A loop tryptophan, with a phenylalanine and another tryptophan nearby, marked the binding site on the target, a DUF192 domain-containing protein. The starting binder was a 64-residue minibinder with three helices. All structures and effects on binding described here were computed predictions, not measurements.

Target sequence: MKIKLRNSIIETDVADNPWKRMVGLSMSEKKNMFFPMPYESKWSLWMFAVKYPLKMIFIDKNKNVIDIKKAEPITSDPKTWKTYVPNKPCKYILETPFDLKVRIGDKLDW

Starting binder sequence: MEEKLRSIMMKIFAIMRELAAERGEEFDPSYQSPLSGPNKFMDRVYRTLPEDLKQEIKDFLEAL

Folding the sequences together gives this model.
Amino acid sequence: MKIKLRNSIIETDVADNPWKRMVGLSMSEKKNMFFPMPYESKWSLWMFAVKYPLKMIFIDKNKNVIDIKKAEPITSDPKTWKTYVPNKPCKYILETPFDLKVRIGDKLDW
Amino acid sequence: MEEKLRSIMMKIFAIMRELAAERGEEFDPSYQSPLSGPNKFMDRVYRTLPEDLKQEIKDFLEAL
């Protein structure tokens, strides 16, 4: 799948069913993952079995970036067992391990 | 490896569901549930895990 951001194209895999959303990027090599959610809400995320840090990009129903969180892998240390909640409801989530130049207020297209 | 990931996640989700129900909240294991607030919920989830499950998780994460 391709997502347009200003002058660039983001290639991403898509988690378009409950099983793909549950697995996400767990155990995966570095790639982008796009999560179309069933409805707009303050979806909370975690990093179970994800092997690298992620940027979590939260996107509203109008395709605007409304929040960005930096997330770290979960380990056996209980302090790493965090959830990440967007400041506003989102309809879509883009997870990236790369240095993607995205900012709050950016408009995406796909 | 994917079967083991699913087995471990389902065990953790069962505990999350029980703890969310104590708070009057729904938990949908198909999605990362819309649980809000500070990370106190996940701290309680971790402390509620059986010790054999904690060891299973540790071994799994170290083998990645």

Each design was compared with the parent sequence, the best one up to that point. Residues belong to the binder unless identified as the target's.

## Design 1: Tyr31 and Leu35

Introducing phenylalanine in place of Tyr31 and asparagine in place of Leu35 left predicted affinity essentially unchanged. In the binder's long loop, Phe31 still lay against target Pro38 and Trp43 but lost target Arg21, while Asn35 only grazed the surface. The tyrosine hydroxyl appeared dispensable, and neither mutation was kept.

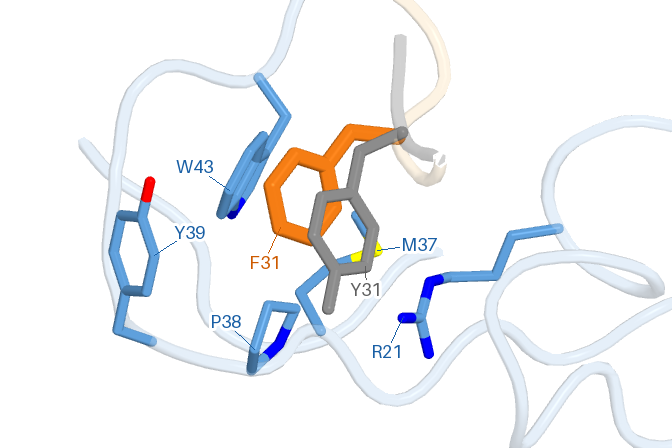
Phenylalanine (new, orange) in place of Tyr31 (old, gray), with target Arg21, Pro38 and Trp43 in blue. Here and below, any dashes link polar atoms that lie close in one sampled model; the text goes by what most predictions agree on, which may be fewer bonds.

## Design 2: Ser33 and Pro38

With leucine in place of Ser33 and serine in place of Pro38, binding was predicted to be better. Ser33 had only brushed target Ser44, whereas Leu33 reached target Leu45 and Trp46. Ser38 lightly touched target Thr83. Added hydrophobic packing plausibly helped, although these loop mutations were not tested separately. Both were carried forward.

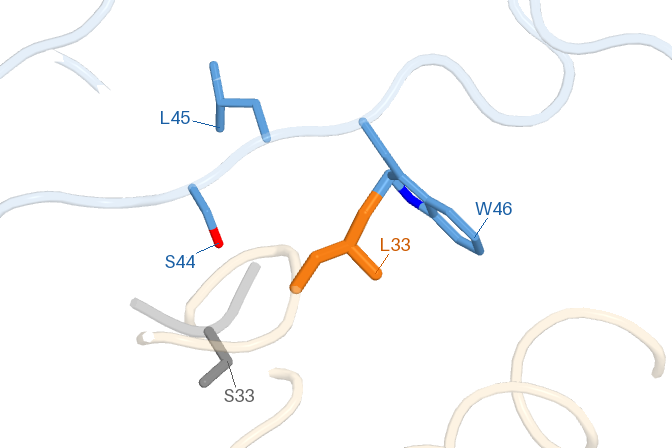
Leucine in place of Ser33, with target Ser44, Leu45 and Trp46.

## Design 3: Asn39

In the variant with glutamine in place of Asn39, modelled binding was stronger than in the parent sequence. This second-helix position kept its hydrogen bond to the backbone of target Thr83, and now also bonded to the backbone of target Trp81 and rested against target Lys82. The extra methylene probably improved the amide's reach. Gln39 was retained.

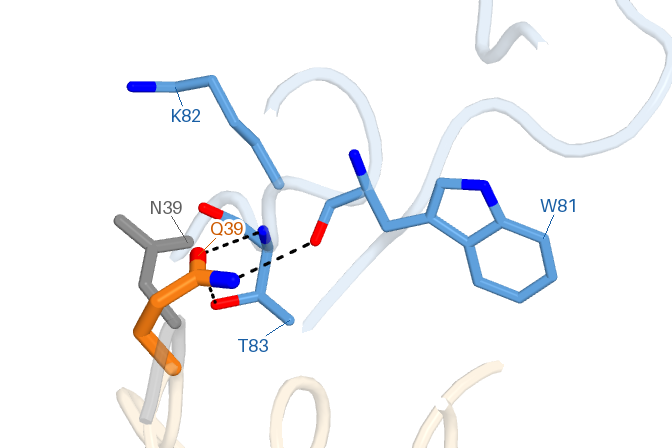
Glutamine in place of Asn39, with target Trp81, Lys82 and Thr83.

## Design 4: Lys58

Introducing tyrosine in place of Lys58 decreased predicted affinity. Either side chain met target Ser76 from the third helix, but Tyr46 lost its hydrogen bond to that serine's backbone, and Gln39 left target Lys82. The bulky ring may have disturbed the surrounding fit. Lys58 stayed.

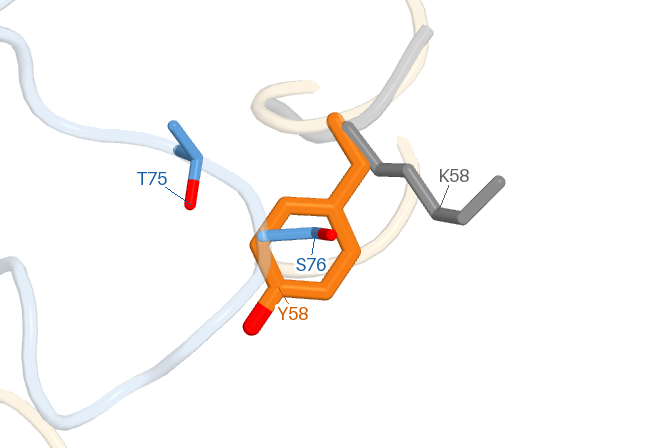
Tyrosine in place of Lys58, with target Thr75 and Ser76.

## Design 5: Leu33 and Gln39

With serine in place of Leu33 and asparagine in place of Gln39, binding was expected to be poorer. These reversions removed packing against target Leu45 and Trp46 and the hydrogen bond to target Trp81. The result supported the earlier interpretations without apportioning the loss, and the parent sequence stood.

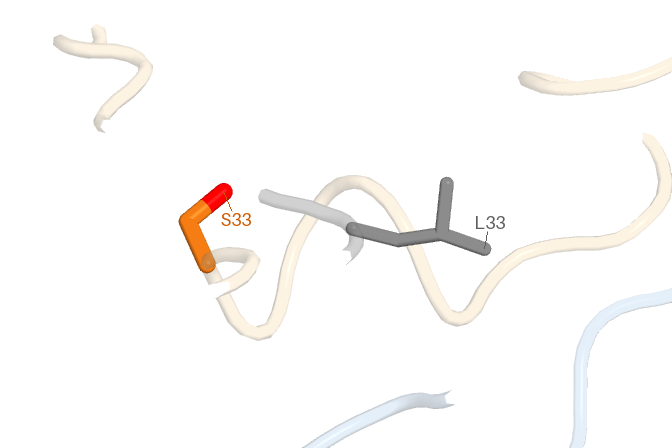
Serine in place of Leu33, with the old binder laid onto the new pose and no target residue close enough to draw.

## Design 6: Leu33 and Leu64

In the variant with phenylalanine in place of Leu33 and glutamate in place of Leu64, computed binding was far weaker. Phe33 reached target Met37 but gave up target Trp46 and Thr83. At the C-terminus, Glu64 lost leucine's packing against target Ala49 and Lys51. A poorly fitting ring, a lost hydrophobic contact or both could have been responsible. Neither mutation was kept.

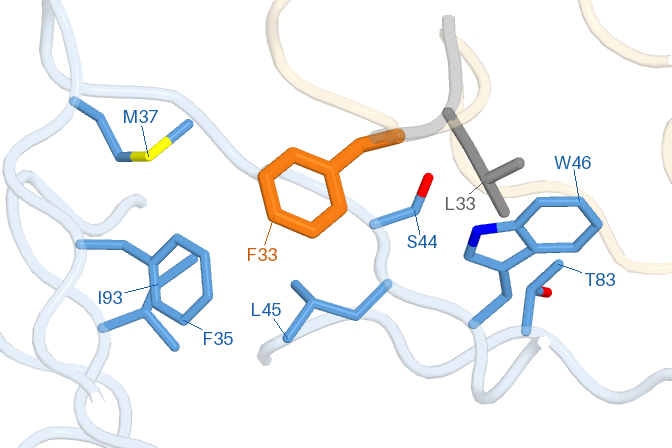
Phenylalanine in place of Leu33, with target Met37, Leu45, Trp46 and Thr83.

## Design 7: Glu2, Met9 and Tyr31

Introducing aspartate in place of Glu2, arginine in place of Met9 and methionine in place of Tyr31 increased predicted affinity. Asp2 settled against target Met27. In the first helix, Arg9 gave up methionine's contact with target Phe48 but hydrogen-bonded to target Ser26 and the backbone of target Met22. Met31 preserved packing with target Arg21, Pro38 and Trp43, while neighbouring Ser30 gained a hydrogen bond to that arginine.

Arginine's long stem and hydrogen-bonding tip plausibly suited position 9, but no mutation could be credited alone. All three entered the parent sequence.

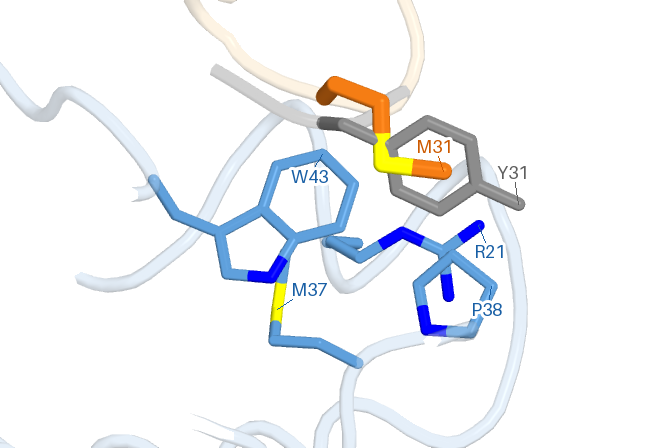
Methionine in place of Tyr31, with target Arg21, Met37, Pro38 and Trp43.

## Design 8: Pro29

With serine in place of Pro29, binding was predicted to be comparable. Both residues only skimmed target Met22. Nearby, Gln32 gained contacts with target Leu45 and Trp46 as Ser30 lost a hydrogen bond to target Arg21, perhaps an even exchange. Proline remained.

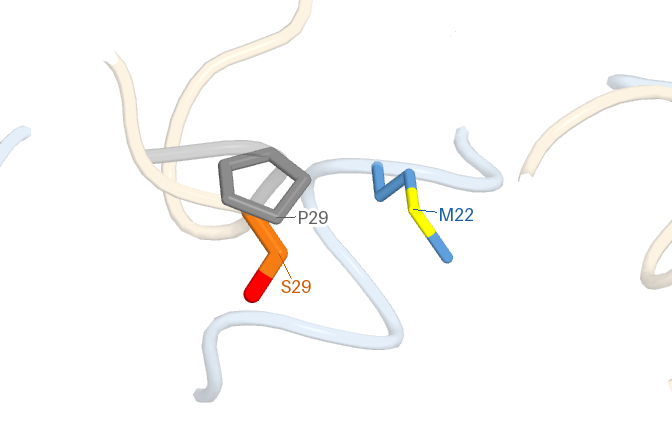
Serine in place of Pro29, with target Met22.

## Design 9: Ile12

In the variant with glutamate in place of Ile12, modelled binding was far weaker than in the parent sequence. From the first helix, isoleucine had covered target Trp46 and Phe48, whereas glutamate touched only the phenylalanine. Stripping water from a carboxylate at this aromatic surface was probably costly. The mutation was discarded.

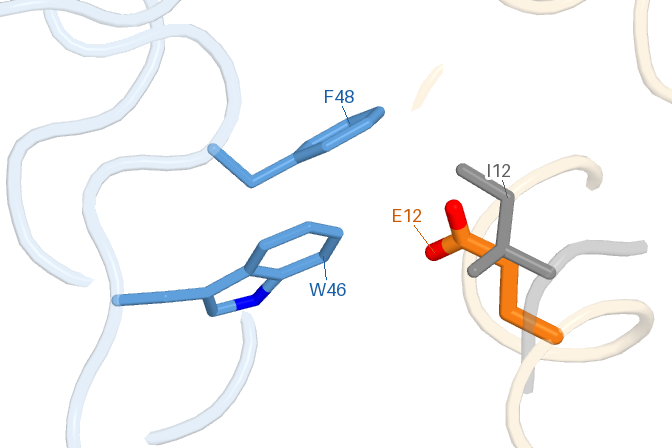
Glutamate in place of Ile12, with target Trp46 and Phe48.

## Design 10: Ile8, Pro29 and Met31

Introducing phenylalanine in place of Ile8, aspartate in place of Pro29 and alanine in place of Met31 sharply decreased predicted affinity. Phe8 still met target Phe48, and Asp29 remained peripheral. Ala31 kept target Trp43 but lost target Arg21 and Pro38. That shortening offered a plausible cause, though it was not isolated. None of the mutations was kept.

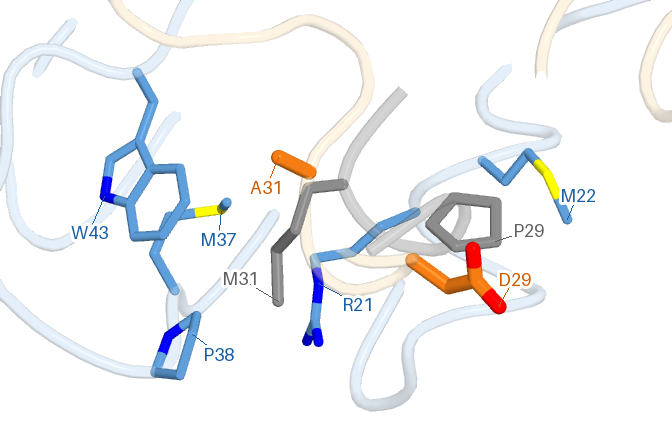
Alanine in place of Met31 and aspartate in place of Pro29, with target Arg21, Met22, Pro38 and Trp43.

## Design 11: Pro29

With valine in place of Pro29, binding was expected to be comparable. Valine likewise made only glancing contact with target Met22, again suggesting that this loop position contributed little. The parent sequence was unchanged.

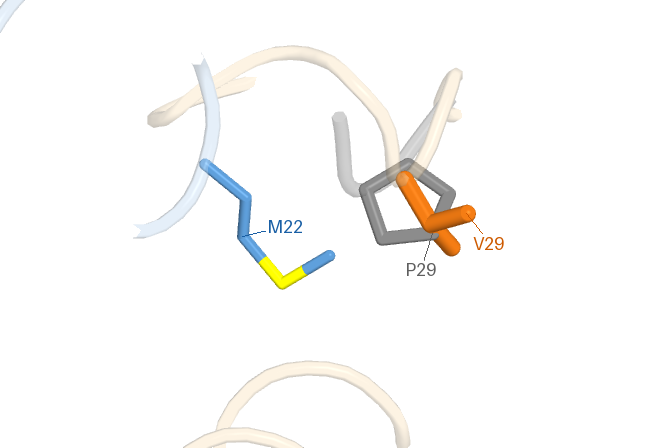
Valine in place of Pro29, with target Met22.

## Design 12: Leu35 and Tyr46

In the variant with aspartate in place of Leu35 and isoleucine in place of Tyr46, computed binding was weaker. Asp35 lost leucine's contact with target Trp43, while Ile46, in the second helix, still met target Pro78 and Trp81. Hydrogen bonds from Arg9 to target Ser26 and from Ser30 to target Arg21 were also lost. Reduced nonpolar coverage at either mutated position may have contributed, and both mutations were dropped.

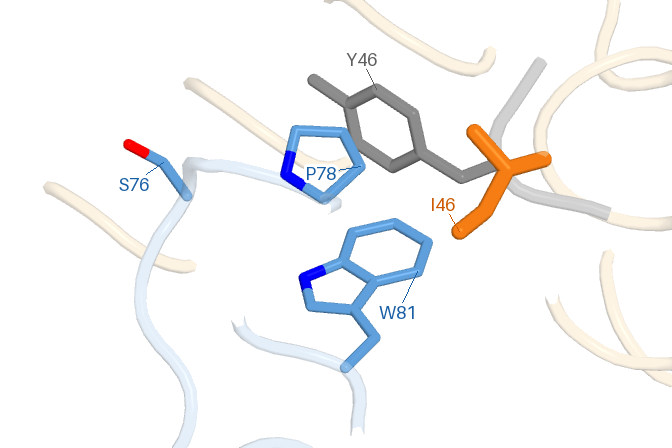
Isoleucine in place of Tyr46, with target Ser76, Pro78 and Trp81.

## Design 13: Gln32

Introducing glycine in place of Gln32 left predicted affinity about the same. The hydrogen bond to the backbone of target Arg21 disappeared, but Pro29 now rested on target Met22 and Met31 on target Tyr39, possibly compensating. Glycine was not adopted.

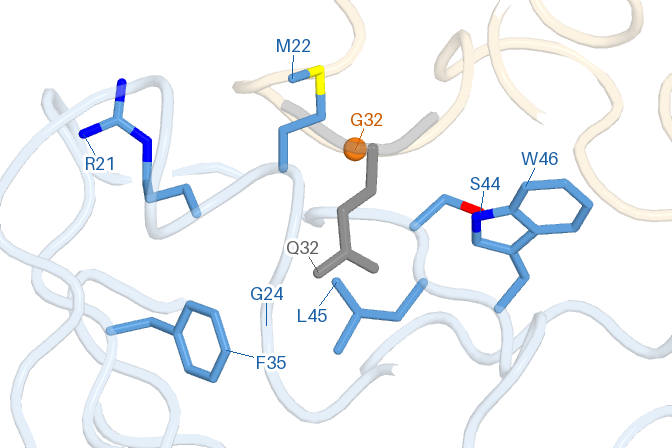
Glycine in place of Gln32, with target Arg21, Met22 and Ser44.

## Design 14: Ser30 and Leu64

With lysine in place of Ser30 and aspartate in place of Leu64, binding was predicted to be poorer. Lys30 stayed against target Pro18 but lost the hydrogen bonding to target Arg21, whose like charge may have repelled it. Asp64 let go of target Met27, Ala49 and Lys51. Either loss could have mattered, and neither mutation was retained.

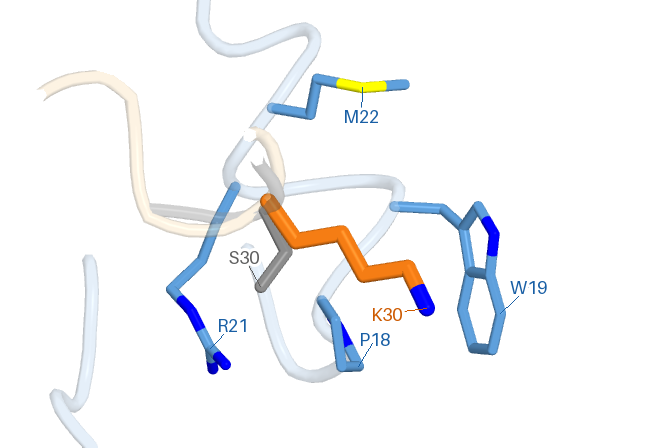
Lysine in place of Ser30, with target Pro18, Trp19, Arg21 and Met22.

## Design 15: Ser30, Gln32 and Tyr46

In the variant with threonine in place of Ser30, methionine in place of Gln32 and glutamate in place of Tyr46, modelled binding was far weaker. The binder could not be placed reliably, so no new contacts could explain the result. The parent sequence, in which these positions engaged target Pro18, Arg21, Pro78 and Trp81, was kept.

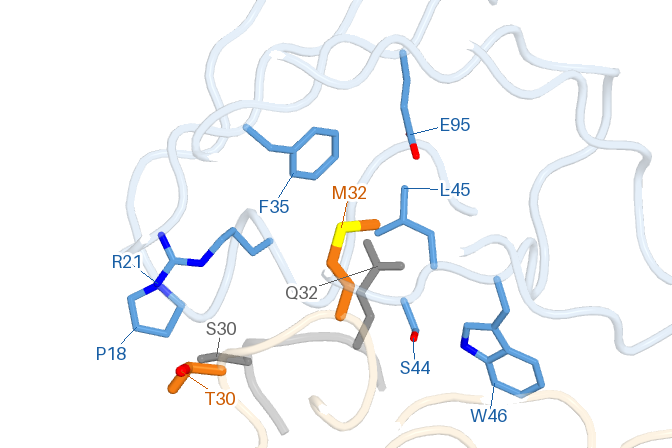
Methionine in place of Gln32 and threonine in place of Ser30, with target Pro18, Arg21, Leu45 and Trp46.

## Design 16: Tyr46 and Leu64

Introducing valine in place of Tyr46 and tryptophan in place of Leu64 greatly decreased predicted affinity. Both positions kept their packing partners, and the Trp64 backbone added a hydrogen bond to target Lys51. Elsewhere, Gly37 lost its hydrogen bond to target Thr83, and Ile57 left target Phe48. These changes did not clearly explain so large a drop. The mutations were set aside.

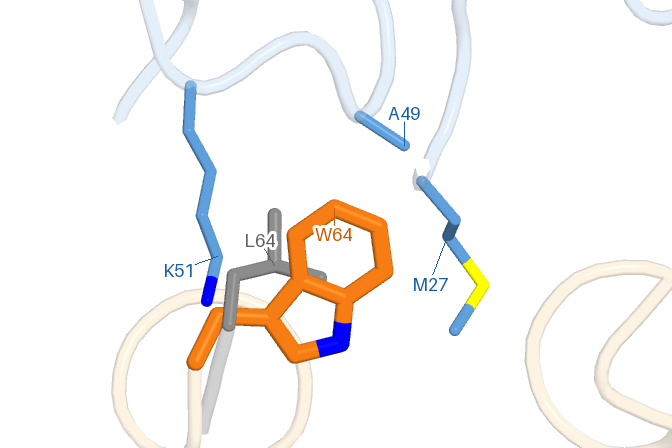
Tryptophan in place of Leu64, with target Met27, Ala49 and Lys51.

## The best design and what the predictions favored

Design 7 was the best overall, with a confidently modelled interface and far better predicted binding than the starting binder. Its new residues were Asp2, Arg9, Met31, Leu33, Ser38 and Gln39.

Final binder sequence: MDEKLRSIRMKIFAIMRELAAERGEEFDPSMQLPLSGSQKFMDRVYRTLPEDLKQEIKDFLEAL

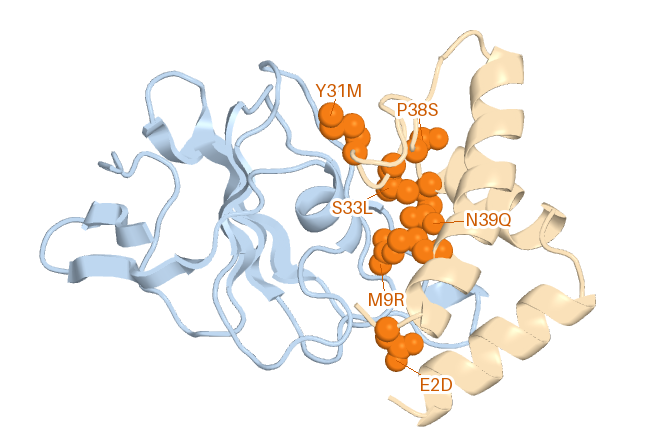
The final complex, with the target pale blue, the binder pale orange and side chains that differ from the start as orange spheres.

The predictions favored nonpolar coverage of target Trp46, Phe48 and Trp81, supplied by binder residues including Ile8, Ile12, Leu33, Met42, Tyr46, Ile57 and Leu61. The evidence was clearest for Ile12. Leucine at position 33 and a sizeable side chain such as methionine at 31 were supported only by combined mutations. Around this core, the predictions favored polar side chains long enough to reach the target's backbone: Gln39, which helped on its own, and possibly Arg9. Ser30 supplied a small hydrogen-bonding partner for target Arg21.

The predictions argued against glutamate at position 12 and tyrosine at 58. Every design that replaced Ser30, Tyr46 or Leu64, or put alanine at 31 or phenylalanine at 33, also fared worse, though always alongside other mutations. By contrast, position 29 accepted serine or valine, and position 32 glycine, with little change in predicted binding.